Researcher: The target is the competence protein ComK from Bacillaceae, or possibly one domain of it: MRERENPITMNTMAIYPAYHERYQSVILNQTGDHVFSKRSVKDLLDDVCMRNGASYDGRVKAVKHVLPYFRKTPVIISEDPYILAFPTMSPQHYECTWLFCSHIENFTHSNGKTFVHFKNGSMLEVSCSVRVLRTQMERASATLTYFSSYDADLPPSIEKMPGPAIYSSMLPFNPEDPPPIQI

The starting nanobody, numbered sequentially along its chain, is: QVQLQESGGGLVQAGGSLRLSCAASGRTDSLVAMGWFRQAPGKEREFVAAVRLRIGFFYYADSVKGRFTISRDNAKNTVFLQMNSLKPEDTAVYYCAGADEINSISVEEEYDYWGKGTQVTVSS

Folding the sequences together gives this model.
């Protein structure tokens, strides 16, 4: 198994706890590789967040300050390039998986199980419902829109966001009822 | 020590379907991944599809995406390969593989256990 100095990249699709004697977390890449790390999921997220200008806790606090996402708060890890992630449940939960929005194609439910379909054609079973995943995807998109529109250095137009793939990779329960931030 | 047994191979016409099964036996409690590889005559063995058993992660080669589906049953020791829209190029011996510890589930050298293979022949 290999450990990288900065294992969270544009290739990262998911991060989850390893529950291993030597490793605390697993990073799932779109290449099909898994990277095992001795660092916790939170430590990996915090490191990449700090490399991009603010701690994990600071980013979560900022979202909670301006949006009503007090549980399972989405996080913008990087703005250039955009790296946007959300947890499937409480980040302290042993089954919590962090999903990276740019890689998500859609969500399905089959035989009592919930699956995340990634754009590379791979699929990950998760312990939360499709409803939770759709809500988290909408929350992540709204978070990105809020902070992009608030940034004085960026145009206020939603069409200039990297995010048509984020919005289009996710269908709400009713496709005639799109997220309020969708233009 | 883990033993893998493939079944479900055979002859099918192009556009048809087959379902392969792989049953694992022996000391299977250490298995973390199972997958399918194939080898056509005169070619190197290539990755087809794999699943990480404990977290339910399913990964496919580009050549089979949308046509093949890897799955597992509630028993932790059996995986399946549903092969739809079969082409003559899919003709190969299909091998089941298993691993106790693996980083890259598409890399055959990382797999510890191998079945004997089952022939799939797709006629024009």
């Amino acid at each position: 198994m290999r450990e990288r100095e900065n294992p969270i990249t544009m290739n990262t699709m998911a991060i989850y706890p390893a529950y291993h004697e030597r490793y605390q977390s697993v990073i799932l890449n779109q290449t099909g590789d898994h990277v095992f790390s001795k660092r916790s999921v939170k430590d990996l997220l915090d490191d990449v967040c700090m490399r991009n200008g603010a701690s994990y806790d600071g980013r979560v606090k900022a979202v909670k300050h301006v949006l009503p996402y007090f549980r399972k708060t989405p996080v913008i890890i990087s703005e250039d390039p955009y790296i946007l992630a959300f947890p499937t449940m409480s980040p302290q939960h042993y089954e919590c998986t962090w999903l990276f929005c740019s890689h998500i194609e859609n969500f399905t439910h089959s035989n009592g199980k919930t699956f995340v379909h990634f754009k590379n054609g791979s699929m990950l079973e998760v312990s939360c419902s499709v409803r939770v995943l759709r809500t988290q995807m909408e929350r992540a998109s709204a978070t990105l829109t809020y902070f992009s529109s608030y940034d004085a250095d960026l145009p206020p137009s939603i069409e200039k966001m990297p995010g048509p793939a984020i919005y289009s990779s996710m269908l709400p329960f009713n496709p005639e009822d799109p997220p309020p931030i969708q233009i | 020590q883990v033993q893998l047994q493939e079944s479900g191979g055979g002859l099918v016409q192009a556009g048809g379907s087959l379902r392969l099964s792989c049953a694992a036996s022996g000391r299977t409690d250490s298995l973390v991944a199972m997958g399918w590889f194939r080898q056509a005559p005169g070619k190197e063995r290539e990755f087809v599809a794999a699943v990480r058993l404990r977290i339910g992660f399913f990964y496919y080669a580009d050549s089979v995406k949308g046509r093949f589906t890897i799955s597992r049953d509630n028993a932790k020791n059996t995986v399946f390969l549903q092969m739809n829209s079969l082409k003559p190029e899919d003709t190969a011996v299909y091998y089941c593989a298993g691993a106790d510890e693996i980083n890259s589930i598409s890399v055959e050298e990382e797999y510890d256990y191998w079945g004997k293979g089952t022939q799939v022949t797709v006629s024009s």

Modeller: All structures and effects described here come from computation, with none measured in an experiment.

Researcher: The first trial is Phe58Val, in the binder's CDR2. What happens?

Modeller: The model makes it much less likely to bind than the starting design, which remains the incumbent. Phe58 lies against the target's Phe115 and Met123, and its backbone hydrogen-bonds to that of Met123. With valine, no reliable complex emerges. The shorter side chain probably covers too little of this hydrophobic patch.

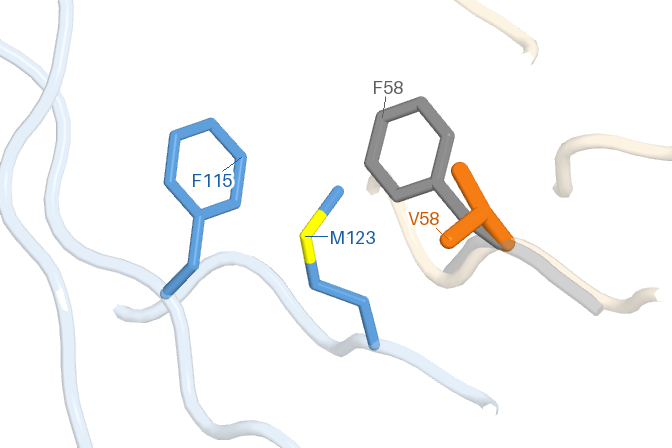
Phe58Val is laid onto the earlier pose near target Phe115 and Met123, with the old side chain gray, the new one orange and target residues blue. Each close-up shows one of several predicted models, with close polar atoms joined by dashes; the text follows the consensus of the predictions, so the two can differ.

Researcher: What about Ile55Gln, in the same loop?

Modeller: Binding is predicted to be far less likely, so the incumbent stays. Ile55 rests on the target's Tyr16. Glutamine keeps that contact, reaches target Leu124 and hydrogen-bonds to the backbone of target Glu125. These added contacts don't explain the decline, though partly burying a polar amide may carry a cost.

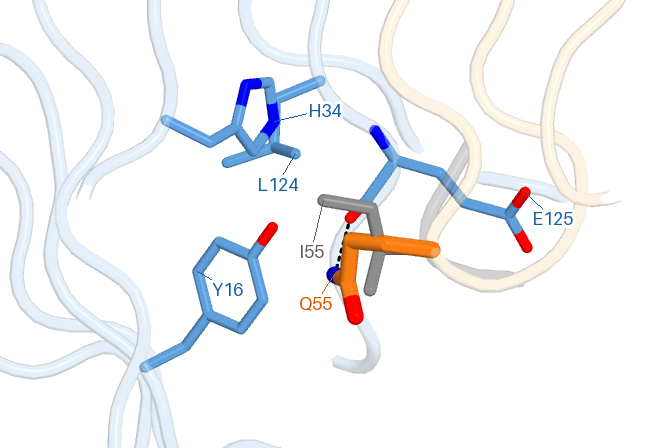
Ile55Gln is shown with target Tyr16, Leu124 and Glu125.

Researcher: And Phe57Pro + Asn103Phe?

Modeller: By the model, the pair is much less likely to bind, and it is dropped. Phe57 nestles among the target's Met13, Leu28, His34, Ser122 and Leu124, while Asn103 in CDR3 makes a backbone hydrogen bond with that same His34. The variant has no dependable placement. Proline removes both an aromatic ring and a backbone NH, but this trial cannot separate the two substitutions.

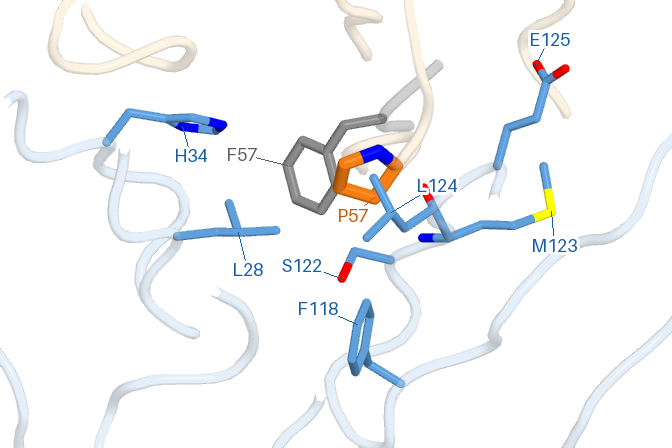
Phe57Pro is overlaid on the earlier pose beside target Leu28, His34 and Leu124.

Researcher: How does Phe57Gln fare?

Modeller: It too is far less likely to bind, and the model cannot settle on a complex. The incumbent stands. Changing position 57 alone is enough, which suggests that a flexible polar chain cannot replace the ring in this largely hydrophobic pocket.

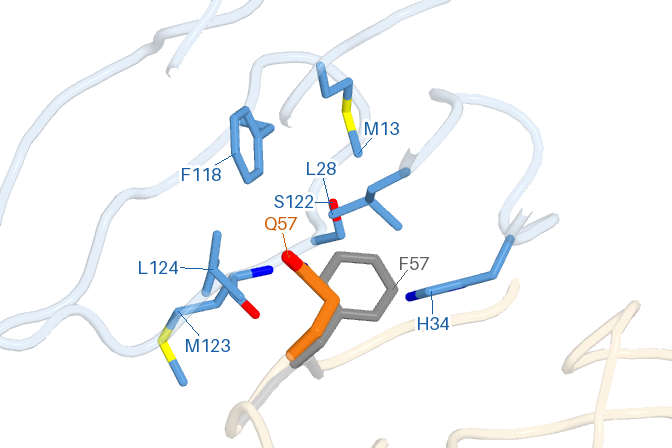
Phe57Gln is placed on the earlier pose among target Met13, Leu28 and Leu124.

Researcher: What does Gly56Tyr + Ile102Thr do?

Modeller: The predicted chance of binding falls steeply, so neither is kept. Gly56 hydrogen-bonds backbone to backbone with target Glu125, and Ile102 in CDR3 only grazes target Phe36. The variant's position on the target is uncertain. Tyrosine may crowd the backbone pairing, or threonine may unsettle CDR3, but neither is tested alone.

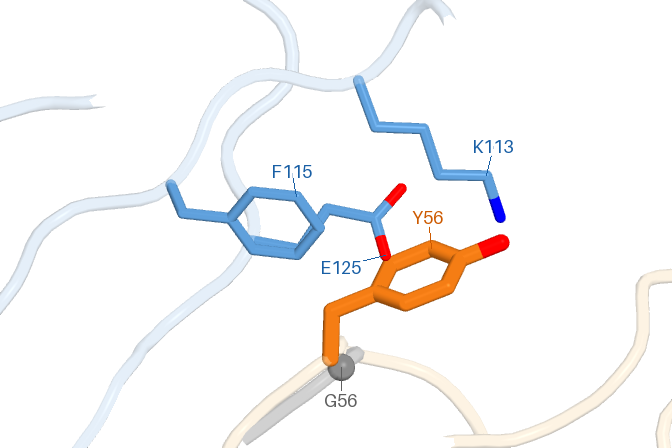
Gly56Tyr is superimposed on the earlier pose near target Lys113, Phe115 and Glu125.

Researcher: What is the result for Ile55Leu?

Modeller: It is much less likely to bind, by the model, and is set aside. No trustworthy arrangement replaces the one with isoleucine against target Tyr16. Leucine is similarly hydrophobic but branches farther from the backbone. Since glutamine also fares badly, isoleucine's particular shape seems to matter.

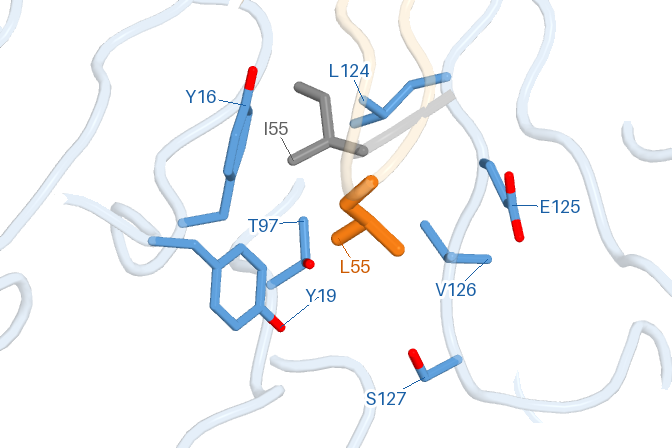
Ile55Leu appears with target Tyr16, Leu124 and Glu125.

Researcher: How about Arg52Asn, also in CDR2?

Modeller: The model rates it more likely to bind, and it becomes the incumbent. Arg52 both hydrogen-bonds to the target's His34 and leans against it, whereas asparagine keeps just the hydrogen bond. Elsewhere, binder Ile105 gains contact with target Gly32, and framework Lys65 loses contact with target Gly121. A compact, neutral partner for the histidine may let CDR3 settle more comfortably.

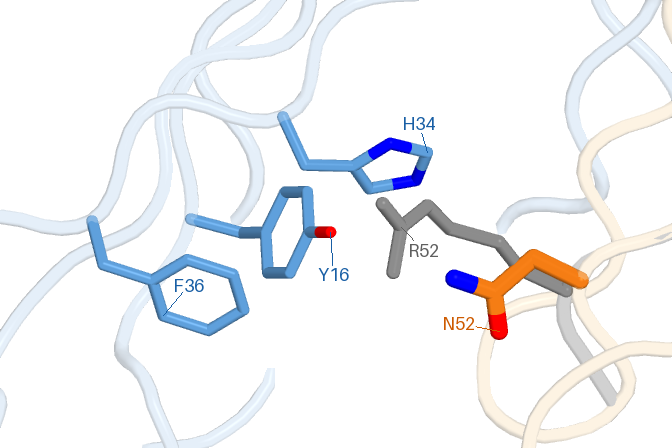
Arg52Asn is shown beside target Tyr16, His34 and Phe36.

Researcher: With Asn52 in place, what does Glu108Leu do?

Modeller: It is about as likely to bind as the incumbent, by the model, and isn't adopted. Neither side chain at this CDR3 position makes lasting contact with the target, which probably explains why exchanging a charge for a hydrocarbon matters so little.

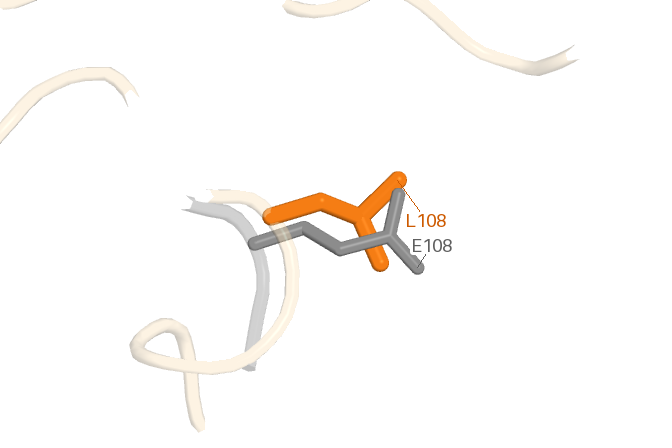
Glu108Leu is shown with no target residue near enough to draw.

Researcher: And Phe57Asn + Phe58Val?

Modeller: That variant is predicted to be far less likely to bind, leaving the incumbent unchanged. It removes the ring in the target's Met13, Leu28 and Leu124 pocket along with the ring over Met123, and no convincing complex forms. Phe58Val is already damaging alone, so asparagine's share is unknown.

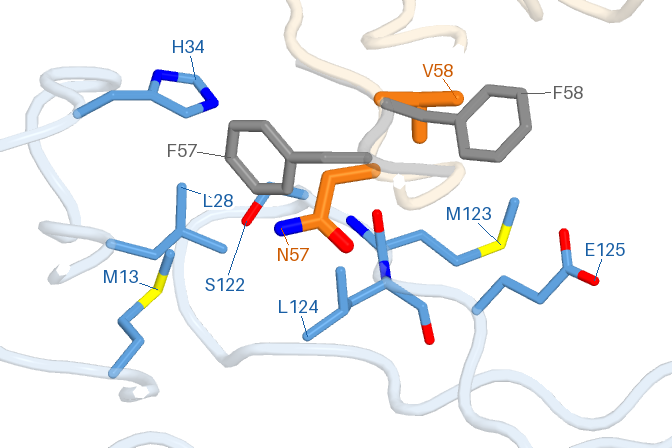
Phe57Asn + Phe58Val is laid over the earlier pose with target Met13, Leu28, Met123 and Leu124.

Researcher: What happens with Ile102Gln?

Modeller: Binding becomes much less likely in the model, so isoleucine stays. Both side chains merely brush the target's His34 and Phe36. However, binder Ile55 loses the contact it has with target Leu124 in the incumbent, and Asn103 loses a backbone hydrogen bond to target His34. A hydrophobic residue at 102 may help hold the loops in position.

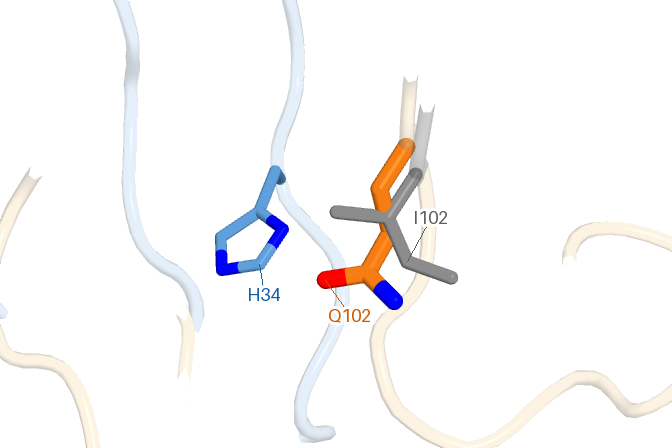
Ile102Gln is drawn next to target His34.

Researcher: What about Ile55Val + Phe58Pro?

Modeller: The model finds this much less likely to bind, and it goes no further. No well-defined complex remains. Valine shortens the side chain touching target Tyr16 and Leu124, while proline removes the ring over target Met123 and cannot donate a backbone hydrogen bond. Either could be responsible.

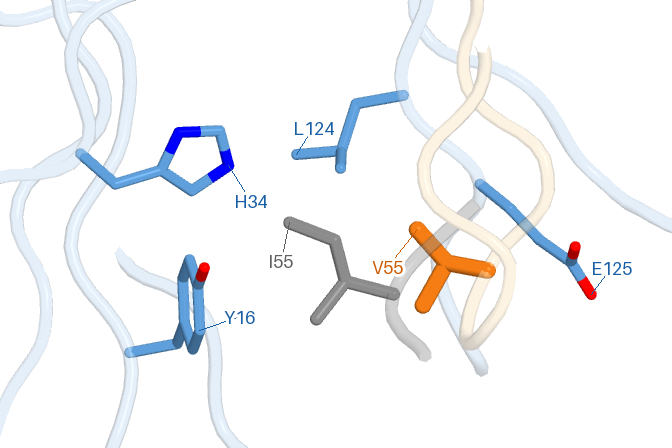
Ile55Val is set onto the earlier pose near target Tyr16 and Leu124.

Researcher: How does Tyr59Leu compare?

Modeller: Its predicted likelihood of binding is far lower, and the incumbent holds. Tyr59 in CDR2 lies along the target's Thr31 and Gly32 and hydrogen-bonds to the Thr31 backbone. Leucine offers neither a flat ring nor a hydroxyl, which may be why the model cannot place this variant securely.

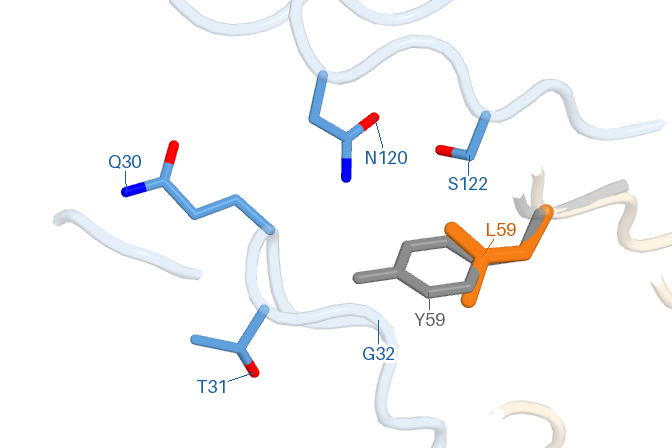
Tyr59Leu is shown with target Gln30, Thr31 and Gly32.

Researcher: And Glu101Phe + Ile102Leu, in CDR3?

Modeller: Together they are more likely to bind, by the model, and both enter the incumbent. Glu101 has no stable contact, but phenylalanine there meets the target's Phe36. Leu102 sits against target His34, which isoleucine only skims. More nonpolar contact with these rings plausibly helps, although neither substitution can be credited separately.

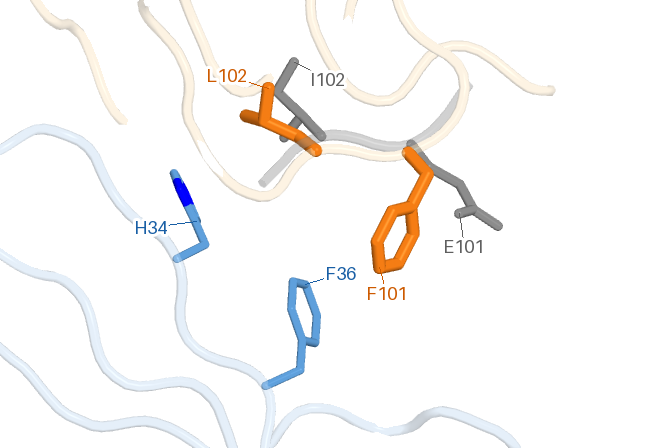
Glu101Phe + Ile102Leu is shown against target His34 and Phe36.

Researcher: What does Tyr59His do on that background?

Modeller: It is much less likely to bind, according to the model, and is discarded. In this incumbent, Tyr59 hydrogen-bonds to the backbones of target Gln30 and Thr31. Histidine loses those bonds and the Thr31 contact, still touches Gly32, and bonds to target Ser122 instead. Binder Leu102 also loses contact with target His34, and Asn103 gives up a backbone hydrogen bond to it. Taken with the leucine result, this suggests the site needs tyrosine's long reach and hydroxyl.

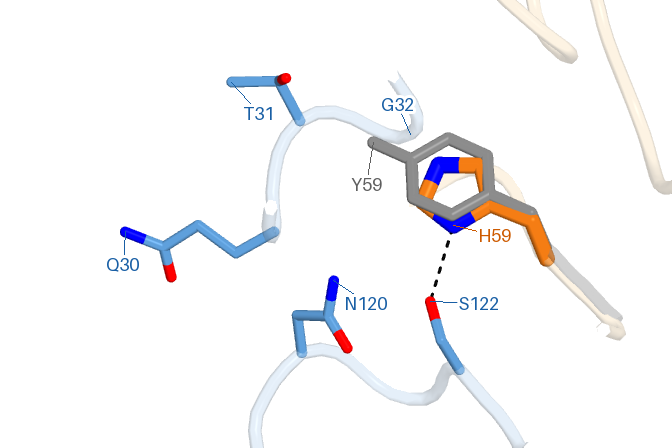
Tyr59His appears with target Gln30, Thr31, Gly32 and Ser122.

Researcher: What about Phe57Tyr?

Modeller: The model judges binding far less likely, so phenylalanine remains. Tyrosine keeps the pocket contacts and adds a hydrogen bond to target Ser122, while binder Tyr59 and Lys65 gain contacts with target Ser122 and Gly121, respectively. But Tyr59 loses its bond to target Gln30, and Leu102 and Asn103 suffer the same losses at target His34 as in the previous trial. Accommodating the hydroxyl may shift the binder at CDR3's expense.

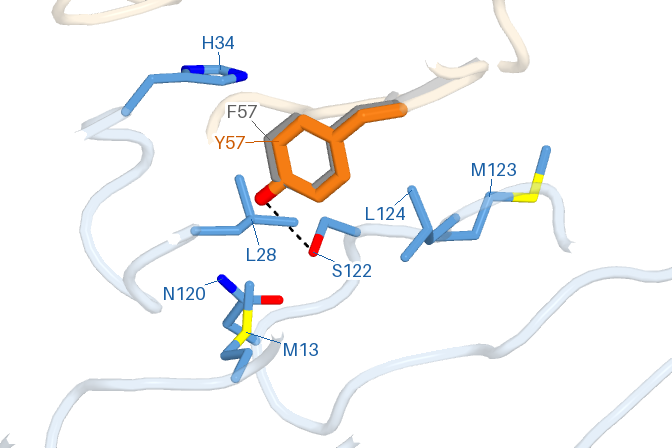
Phe57Tyr is shown among target Met13, Leu28, His34, Ser122 and Leu124.

Researcher: How does Ile55Leu + Ser104Gln turn out?

Modeller: It is much less likely to bind in the prediction, and neither substitution is retained. Leu55 still touches target Tyr16 but trades Leu124 for Val26. Gln104 rests against target Asp33 without serine's hydrogen bond. Binder Phe101 reaches target Tyr23 and Ile105 reaches target His34, yet the losses at Tyr59, Leu102 and Asn103 recur. Ile55Leu does poorly alone in an earlier design, so Gln104's own effect is unclear.

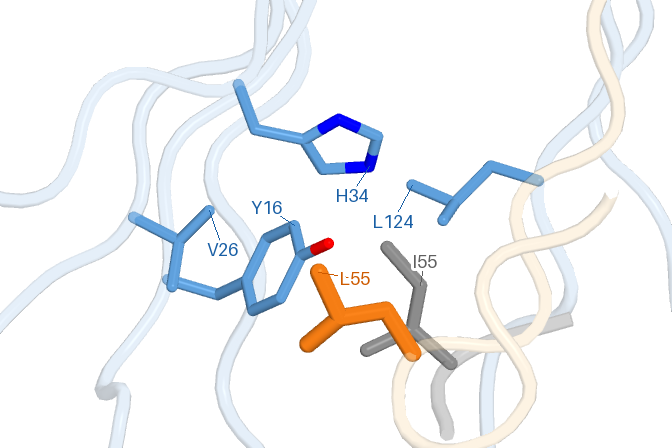
Ile55Leu is drawn with target Tyr16, Val26 and Leu124.

Researcher: And Asn103Arg?

Modeller: By the model, it is more likely to bind, and it takes over as incumbent. Asn103 engages target His34 through backbone hydrogen bonds. Arginine preserves the backbone-to-backbone bond, hydrogen-bonds to target Tyr23 and lies against target Phe36. Its long chain and flat, charged tip suit aromatic neighbours, which apparently outweighs binder Leu102 losing contact with His34.

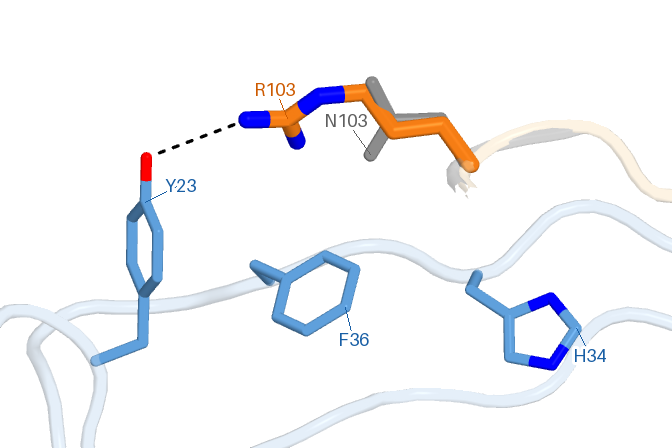
Asn103Arg is shown with target Tyr23, His34 and Phe36.

Researcher: Which design is best overall?

Modeller: The one carrying Arg52Asn + Glu101Phe + Ile102Leu + Asn103Arg. It is predicted to be far more likely to bind than the start, and its interface is modelled with confidence. Its sequence is: QVQLQESGGGLVQAGGSLRLSCAASGRTDSLVAMGWFRQAPGKEREFVAAVNLRIGFFYYADSVKGRFTISRDNAKNTVFLQMNSLKPEDTAVYYCAGADFLRSISVEEEYDYWGKGTQVTVSS

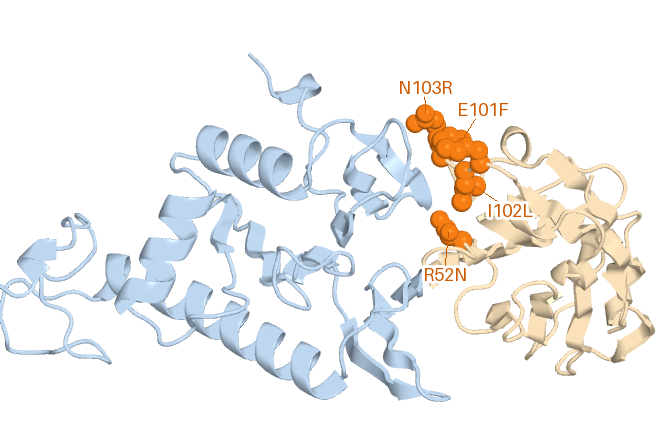
The whole final complex shows the target in pale blue, the binder in pale orange and the side chains that differ from the start as orange spheres.

Researcher: What does this target want from a binder?

Modeller: The predictions favor a CDR2 whose Gly56 and Phe58 backbones pair with the target strand at Glu125 and Met123. Its side chains need a close fit: Ile55 against target Tyr16 and Leu124, Phe57 in the hydrophobic pocket, Phe58 over target Met123, and Tyr59 bonding to the target's Thr31 loop. Small, polar Asn52 suits target His34. In the framework, Arg72 forms a salt bridge with target Glu125, despite the like charge of target Lys113 nearby, and Lys65 bonds to the backbone of target Asn120, though neither binder position is varied.

In CDR3, the predictions favor aromatic Phe101 together with hydrophobic Leu102, and a long Arg103 reaching target Tyr23 and Phe36. Ser104 bonds to target Asp33, and the backbones of Arg103 and Ile105 pair with target His34 and Gly32.

They argue against glutamine at 55, 57 or 102, against shrinking the rings at 58 or 59, and even against conservative swaps such as Ile55Leu and Phe57Tyr. A new hydrogen bond is a poor trade, by the model, when it disturbs the fit elsewhere.